The target is an ABM domain-containing protein, with this sequence: MESARLDVLSGREEDFLAAFTEARPLIAVQPGFRSLELRRCLDEGRGSRFLLQVEWETLADHTEGFRRSAEYERWRTLLHPYYSPFPEVEHYGEPVLTA

The starting nanobody, numbered sequentially along its chain: QVQLVESGGGLVRPGGSLRLSCAASGSISSFFFMGWYRQAPGKQRELVARIFSPGLINYADSVKGRFTISRDNAKNAVYLQMNSLKPEDTAVYYCNALENTPDEYEYWGQGTQVTVSS

All structures and binding outcomes here are computer predictions, and none has been measured.

## Variant 1: R50Y

Predicted consequence of R50Y: weaker binding than the starting design. The swap replaces a flexible, positively charged side chain in the nanobody's CDR2 with a neutral aromatic one. Neither design settles reliably on the target, so contacts cannot explain the drop. The starting design remains the running best.

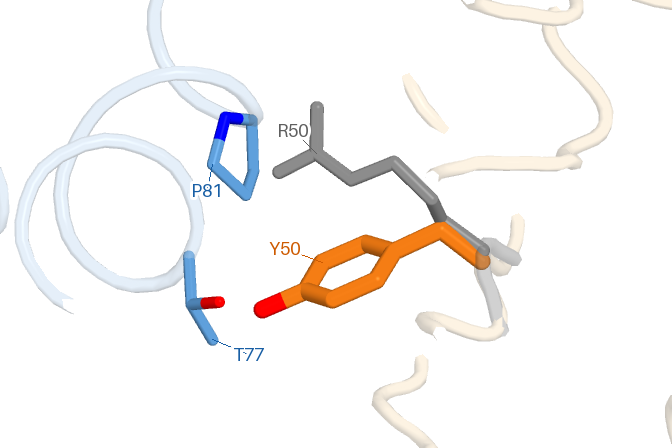
R50Y near target Thr77 and Pro81, with the old binder laid onto the new pose, the old side chain gray, the new one orange and target residues blue. In every panel, a dashed line is a polar contact in that particular model; the text follows the consensus of the predictions, so the two can differ.

## Variant 2: P54V

Once P54V is made, the modelled interaction is about the same as in the running best. Valine frees the CDR2 backbone from proline's ring while keeping the side chain small and nonpolar. The binder's placement is still uncertain, so this says little about what the position needs. Pro54 stays.

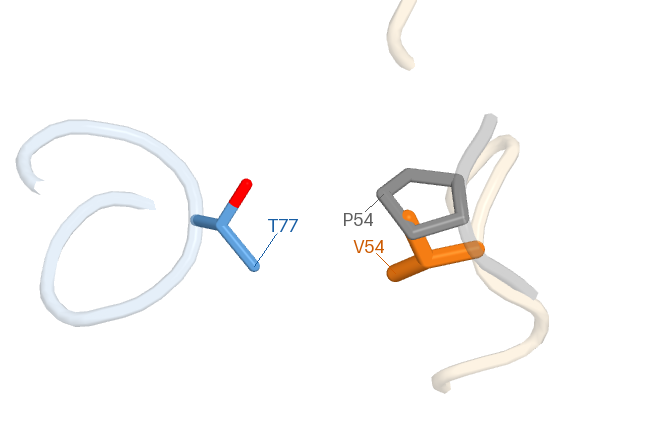
P54V shown with target Thr77.

## Variant 3: N100E

After N100E, the predicted affinity is lower. This CDR3 swap turns a neutral amide, able to donate and accept hydrogen bonds, into a longer, negatively charged side chain. With no dependable pose before or after, the cause is unclear. Asn100 is retained.

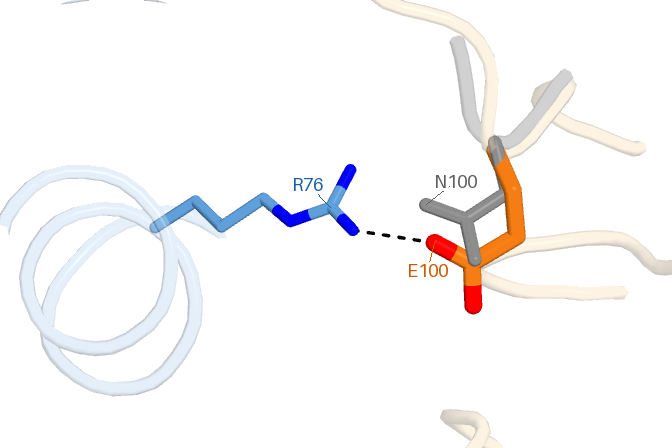
N100E shown with target Arg76.

## Variant 4: F32P

The effect of F32P on computed binding is negative. Proline takes an aromatic ring out of CDR1 and restricts the backbone. Either change could matter, but the complex is too uncertain in both cases to separate them. The running best is still the starting design.

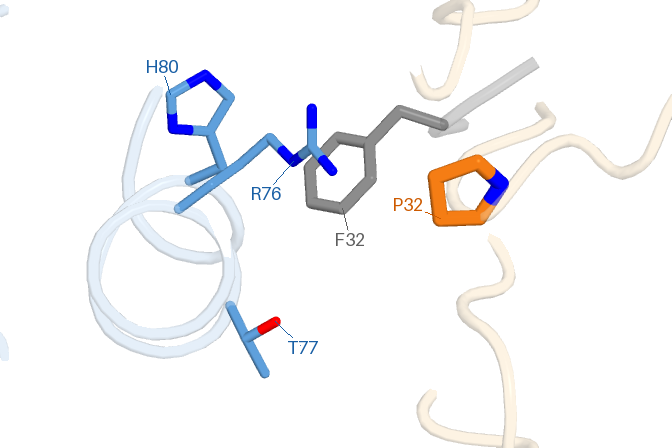
F32P beside target Arg76, Thr77 and His80.

## Variant 5: L56F

Predicted consequence of L56F: stronger binding. The binder now takes up a credible pose, with Phe56 in CDR2 resting against Thr77 on a target helix. No trustworthy contacts exist for the leucine, but a broad, rigid ring plausibly covers the threonine's methyl group and its surroundings better. L56F is carried forward as the running best.

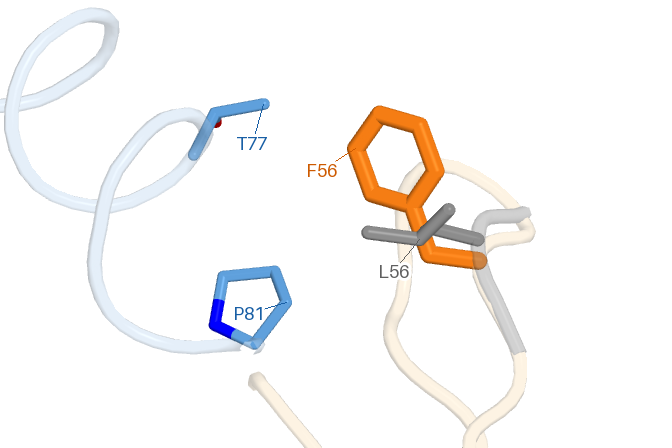
L56F with target Thr77 and Pro81.

## Variant 6: L98V

Once L98V is made, the modelled interaction is greatly strengthened. Both leucine and valine at this CDR3 position lie against Phe86 in a target loop, so the local partner is unchanged. The new contact appears elsewhere, as binder Phe56 also reaches target Pro81.

One reading is that the shorter valine keeps the hydrophobic contact while letting the two surfaces seat more closely. The running best now carries L56F+L98V.

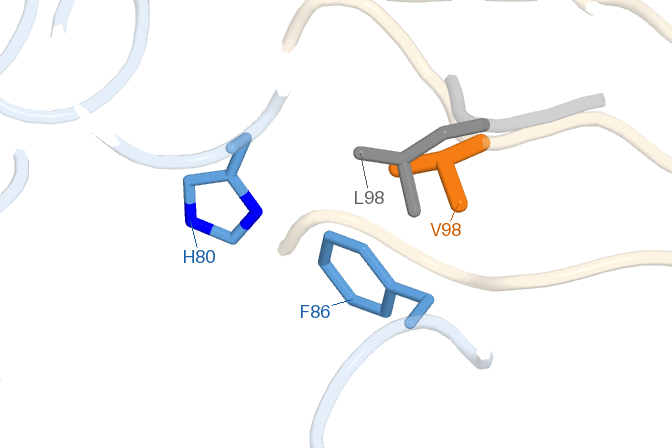
L98V with target His80 and Phe86.

## Variant 7: E106Q

After E106Q, the predicted affinity is lower. Glu106 in CDR3 sits against target Phe86, whereas glutamine only grazes that ring. The two side chains are nearly the same size and differ mainly in charge. The glutamate shows no salt bridge, so its charge may help indirectly, perhaps by positioning the loop. Glu106 is kept.

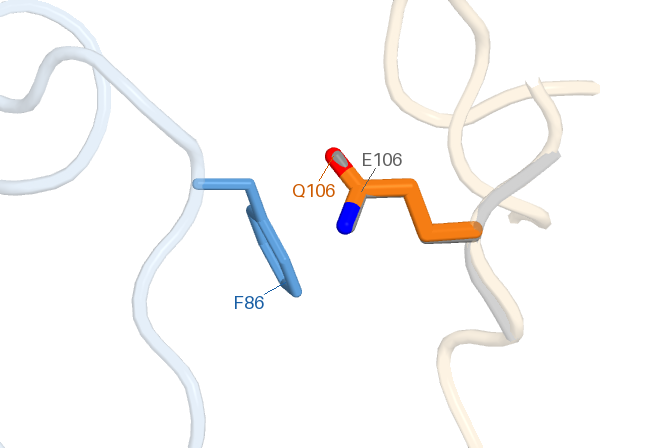
E106Q next to target Phe86.

## Variant 8: R50Y

The effect of R50Y on computed binding, this time in the L56F+L98V background, is strongly negative. In the running best, binder Arg50 donates a hydrogen bond to the backbone of target Tyr83. With tyrosine, the model no longer places the binder reliably.

Arginine's long, flexible side chain is well suited to reaching a backbone carbonyl, and a stiff phenol probably cannot reproduce that geometry. The direction agrees with variant 1, and Arg50 stays.

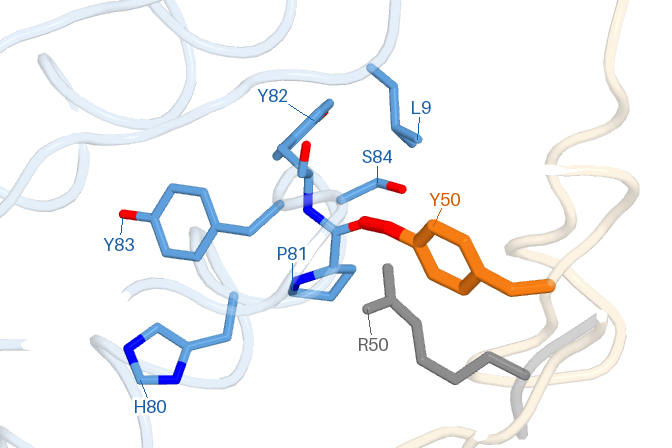
R50Y among target Leu9, His80, Pro81, Tyr82, Tyr83 and Ser84.

## Variant 9: P54L

Predicted consequence of P54L: much weaker binding. Proline and leucine both just brush target Thr77, so the contacts do not account for the loss. Proline may hold CDR2 in a useful shape, or leucine may be too bulky for the turn. Valine was neutral here, but in a design without a settled pose, which leaves both ideas open. The running best keeps Pro54.

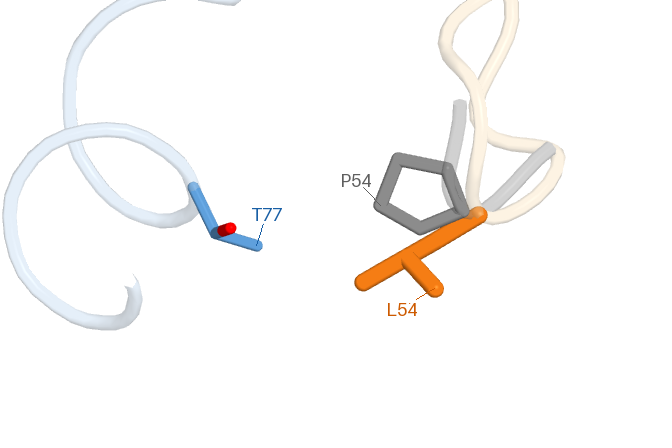
P54L near target Thr77.

## Variant 10: F32L

Once F32L is made, the modelled interaction is severely undermined. Phe32 in CDR1 leans on Arg76 and His80, which lie a turn apart on a target helix. Leucine leaves the complex without a convincing pose.

Arginine and histidine both offer flat groups that pair well with an aromatic face. Leucine is hydrophobic but smaller and not planar, so hydrophobicity alone seems insufficient, in keeping with the earlier loss with proline. The swap is dropped.

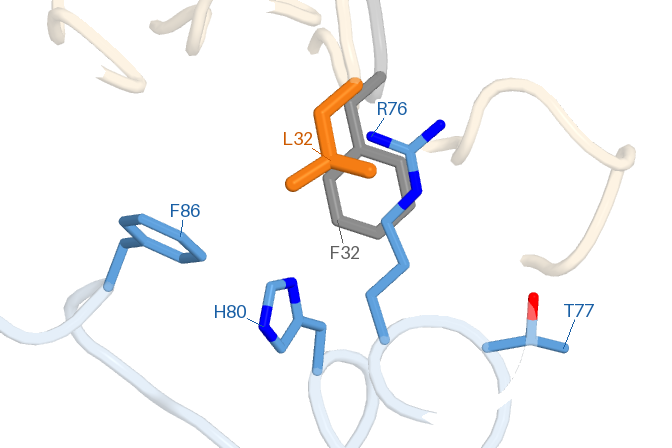
F32L with target Arg76, Thr77, His80 and Phe86.

## Variant 11: F32W

After F32W, the predicted affinity is much higher. Phenylalanine offers only packing against target Arg76 and His80. Tryptophan keeps the contact with Arg76, extends to Thr77 and forms a hydrogen bond with His80.

The indole supplies both a wider aromatic surface and an NH donor, and that combination probably suits this partly polar face of the helix. The running best becomes F32W+L56F+L98V.

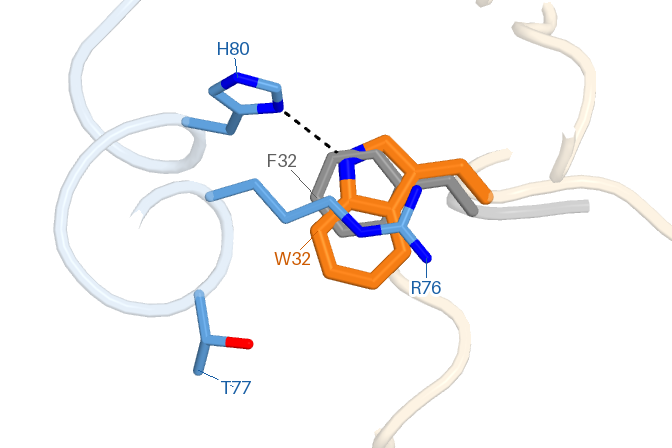
F32W against target Arg76, Thr77 and His80.

## Variant 12: F52R

The effect of F52R on computed binding is strongly negative. Phe52 in CDR2 covers the rings of target His80 and Pro81, and with arginine the binder's position becomes uncertain. A flexible, charged side chain is likely a poor substitute on a patch that offers ring-to-ring packing, where a charge would be costly to bury. Phe52 is retained.

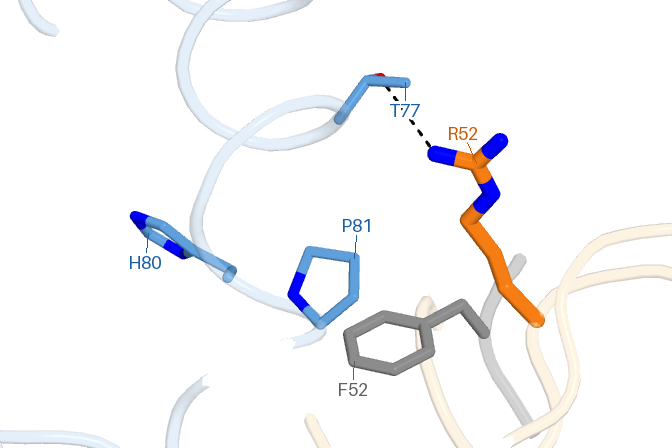
F52R with target Thr77, His80 and Pro81.

## Variant 13: W32Y

Predicted consequence of W32Y: much weaker binding. Tyrosine still lies against target Arg76, contacts His80 and makes a hydrogen bond to the Arg76 backbone. It gives up tryptophan's hydrogen bond to His80 and its contact with Thr77.

An aromatic ring with a donor is therefore not enough in the model. Taken with phenylalanine, leucine and proline, this suggests that the indole's size and the placement of its NH are what fit. Trp32 stays in the running best.

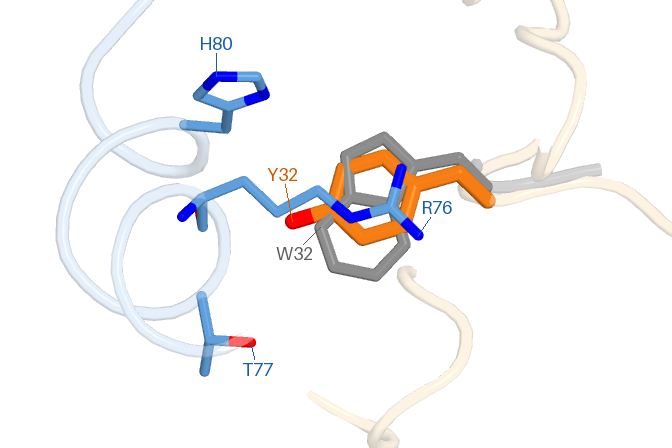
W32Y beside target Arg76, Thr77 and His80.

## Variant 14: F52E

Once F52E is made, the modelled interaction is sharply weakened. As with arginine, the phenylalanine's contact with target His80 and Pro81 gives way to an unreliable pose. Since both signs of charge fare badly, the likely problem is replacing a nonpolar ring with a charged group of any kind. The running best is unchanged.

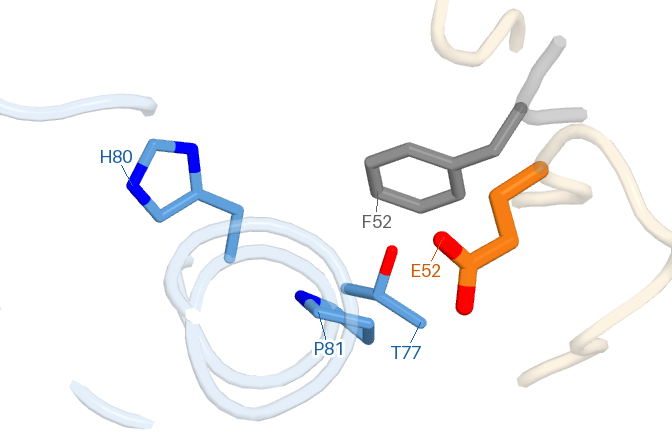
F52E near target Thr77, His80 and Pro81.

## Variant 15: E104A

After E104A, the predicted affinity is lower. Glu104 in CDR3 forms salt bridges with target Arg67 and Arg76, hydrogen-bonds to Tyr72, and nestles against Tyr72 and Phe86. Alanine retains only glancing contact with Arg67 and Phe86.

A carboxylate is a natural match for this basic site, and its removal probably explains the loss, although the swap also takes away length and packing. Glu104 is kept.

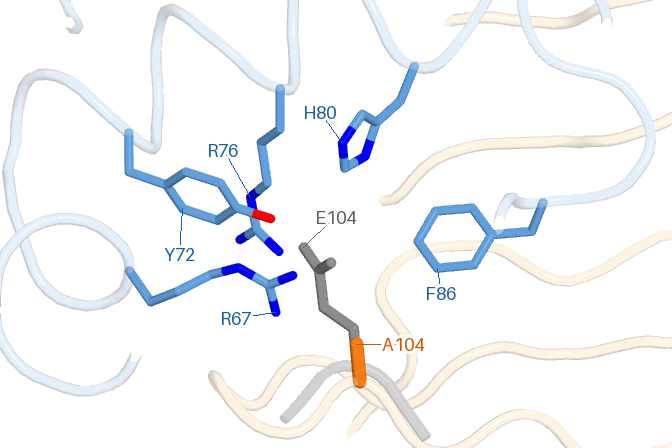
E104A among target Arg67, Tyr72, Arg76, His80 and Phe86.

## Variant 16: V98F

The effect of V98F on computed binding is strongly negative. Phenylalanine still meets target Phe86, as valine does, but nearby binder Glu104 loses its salt bridge to Arg76 and its own contact with Phe86.

The larger ring seems to crowd the site and displace part of CDR3. Leucine also does much worse than valine here, so both comparisons point to limited space. Val98 stays.

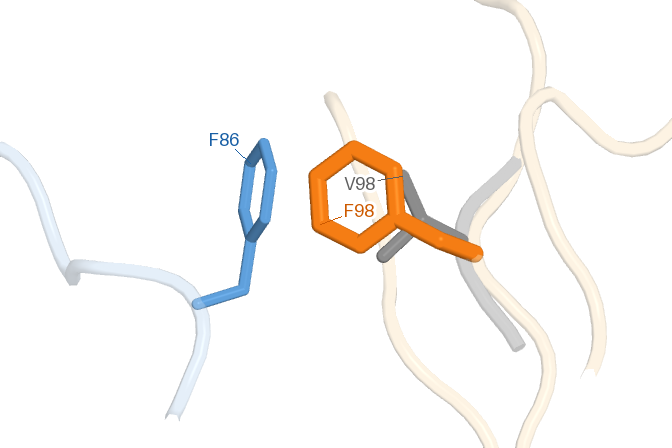
V98F next to target Phe86.

## The overall best design

The overall best is variant 11, which carries F32W+L56F+L98V. It is predicted to bind far better than the starting design, and its interface is modelled with confidence.

Its sequence is: QVQLVESGGGLVRPGGSLRLSCAASGSISSFWFMGWYRQAPGKQRELVARIFSPGFINYADSVKGRFTISRDNAKNAVYLQMNSLKPEDTAVYYCNAVENTPDEYEYWGQGTQVTVSS

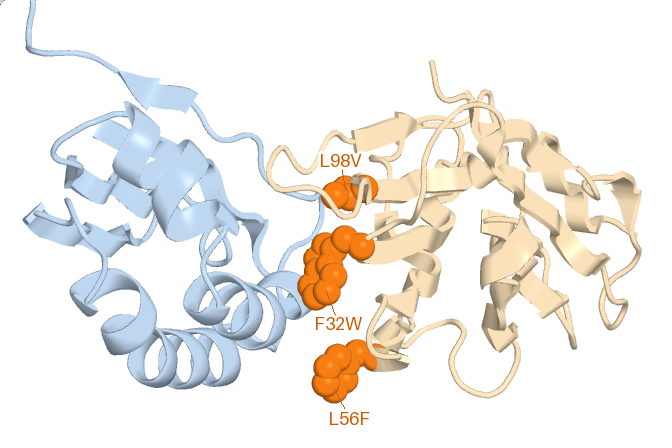
The whole final complex, with the target pale blue, the binder pale orange and the side chains that differ from the start as orange spheres.

## What the predictions favor

Along the target's helical stretch from Arg76 to Pro81, the predictions favor aromatic side chains. Binder position 32 does best with tryptophan, which spans Arg76 and Thr77 and hydrogen-bonds to His80. Binder Phe52 covers His80 and Pro81, and Phe56 rests on Thr77.

Around target Phe86, they favor a compact hydrophobic residue at binder position 98, with valine the best of those tried. Binder Phe33 and Glu104 also lie against this ring, which may explain why extra bulk is poorly tolerated.

The polar contacts call for a long acidic side chain at binder position 104, facing target Arg67, Tyr72 and Arg76, and for arginine at position 50, which in the final model bonds to the backbone of target Pro81 and Tyr83. Binder Asn100 hydrogen-bonds to target Arg76, and glutamate there scored no advantage but did worse in the poorly posed starting design. Pro54 and Glu106 are also worth keeping, though the reasons are less clear.

Other modelled contacts were never varied. Framework Tyr37 and Leu47 meet target Ser84, binder Asn58 bonds to the backbone of target Pro81, and binder Pro102 engages target Arg67 and Arg68.

In the binder, the predictions argue against smaller side chains at 32, charge at 52, bulk at 98, tyrosine at 50, leucine at 54, and removing the acid at 104 or 106.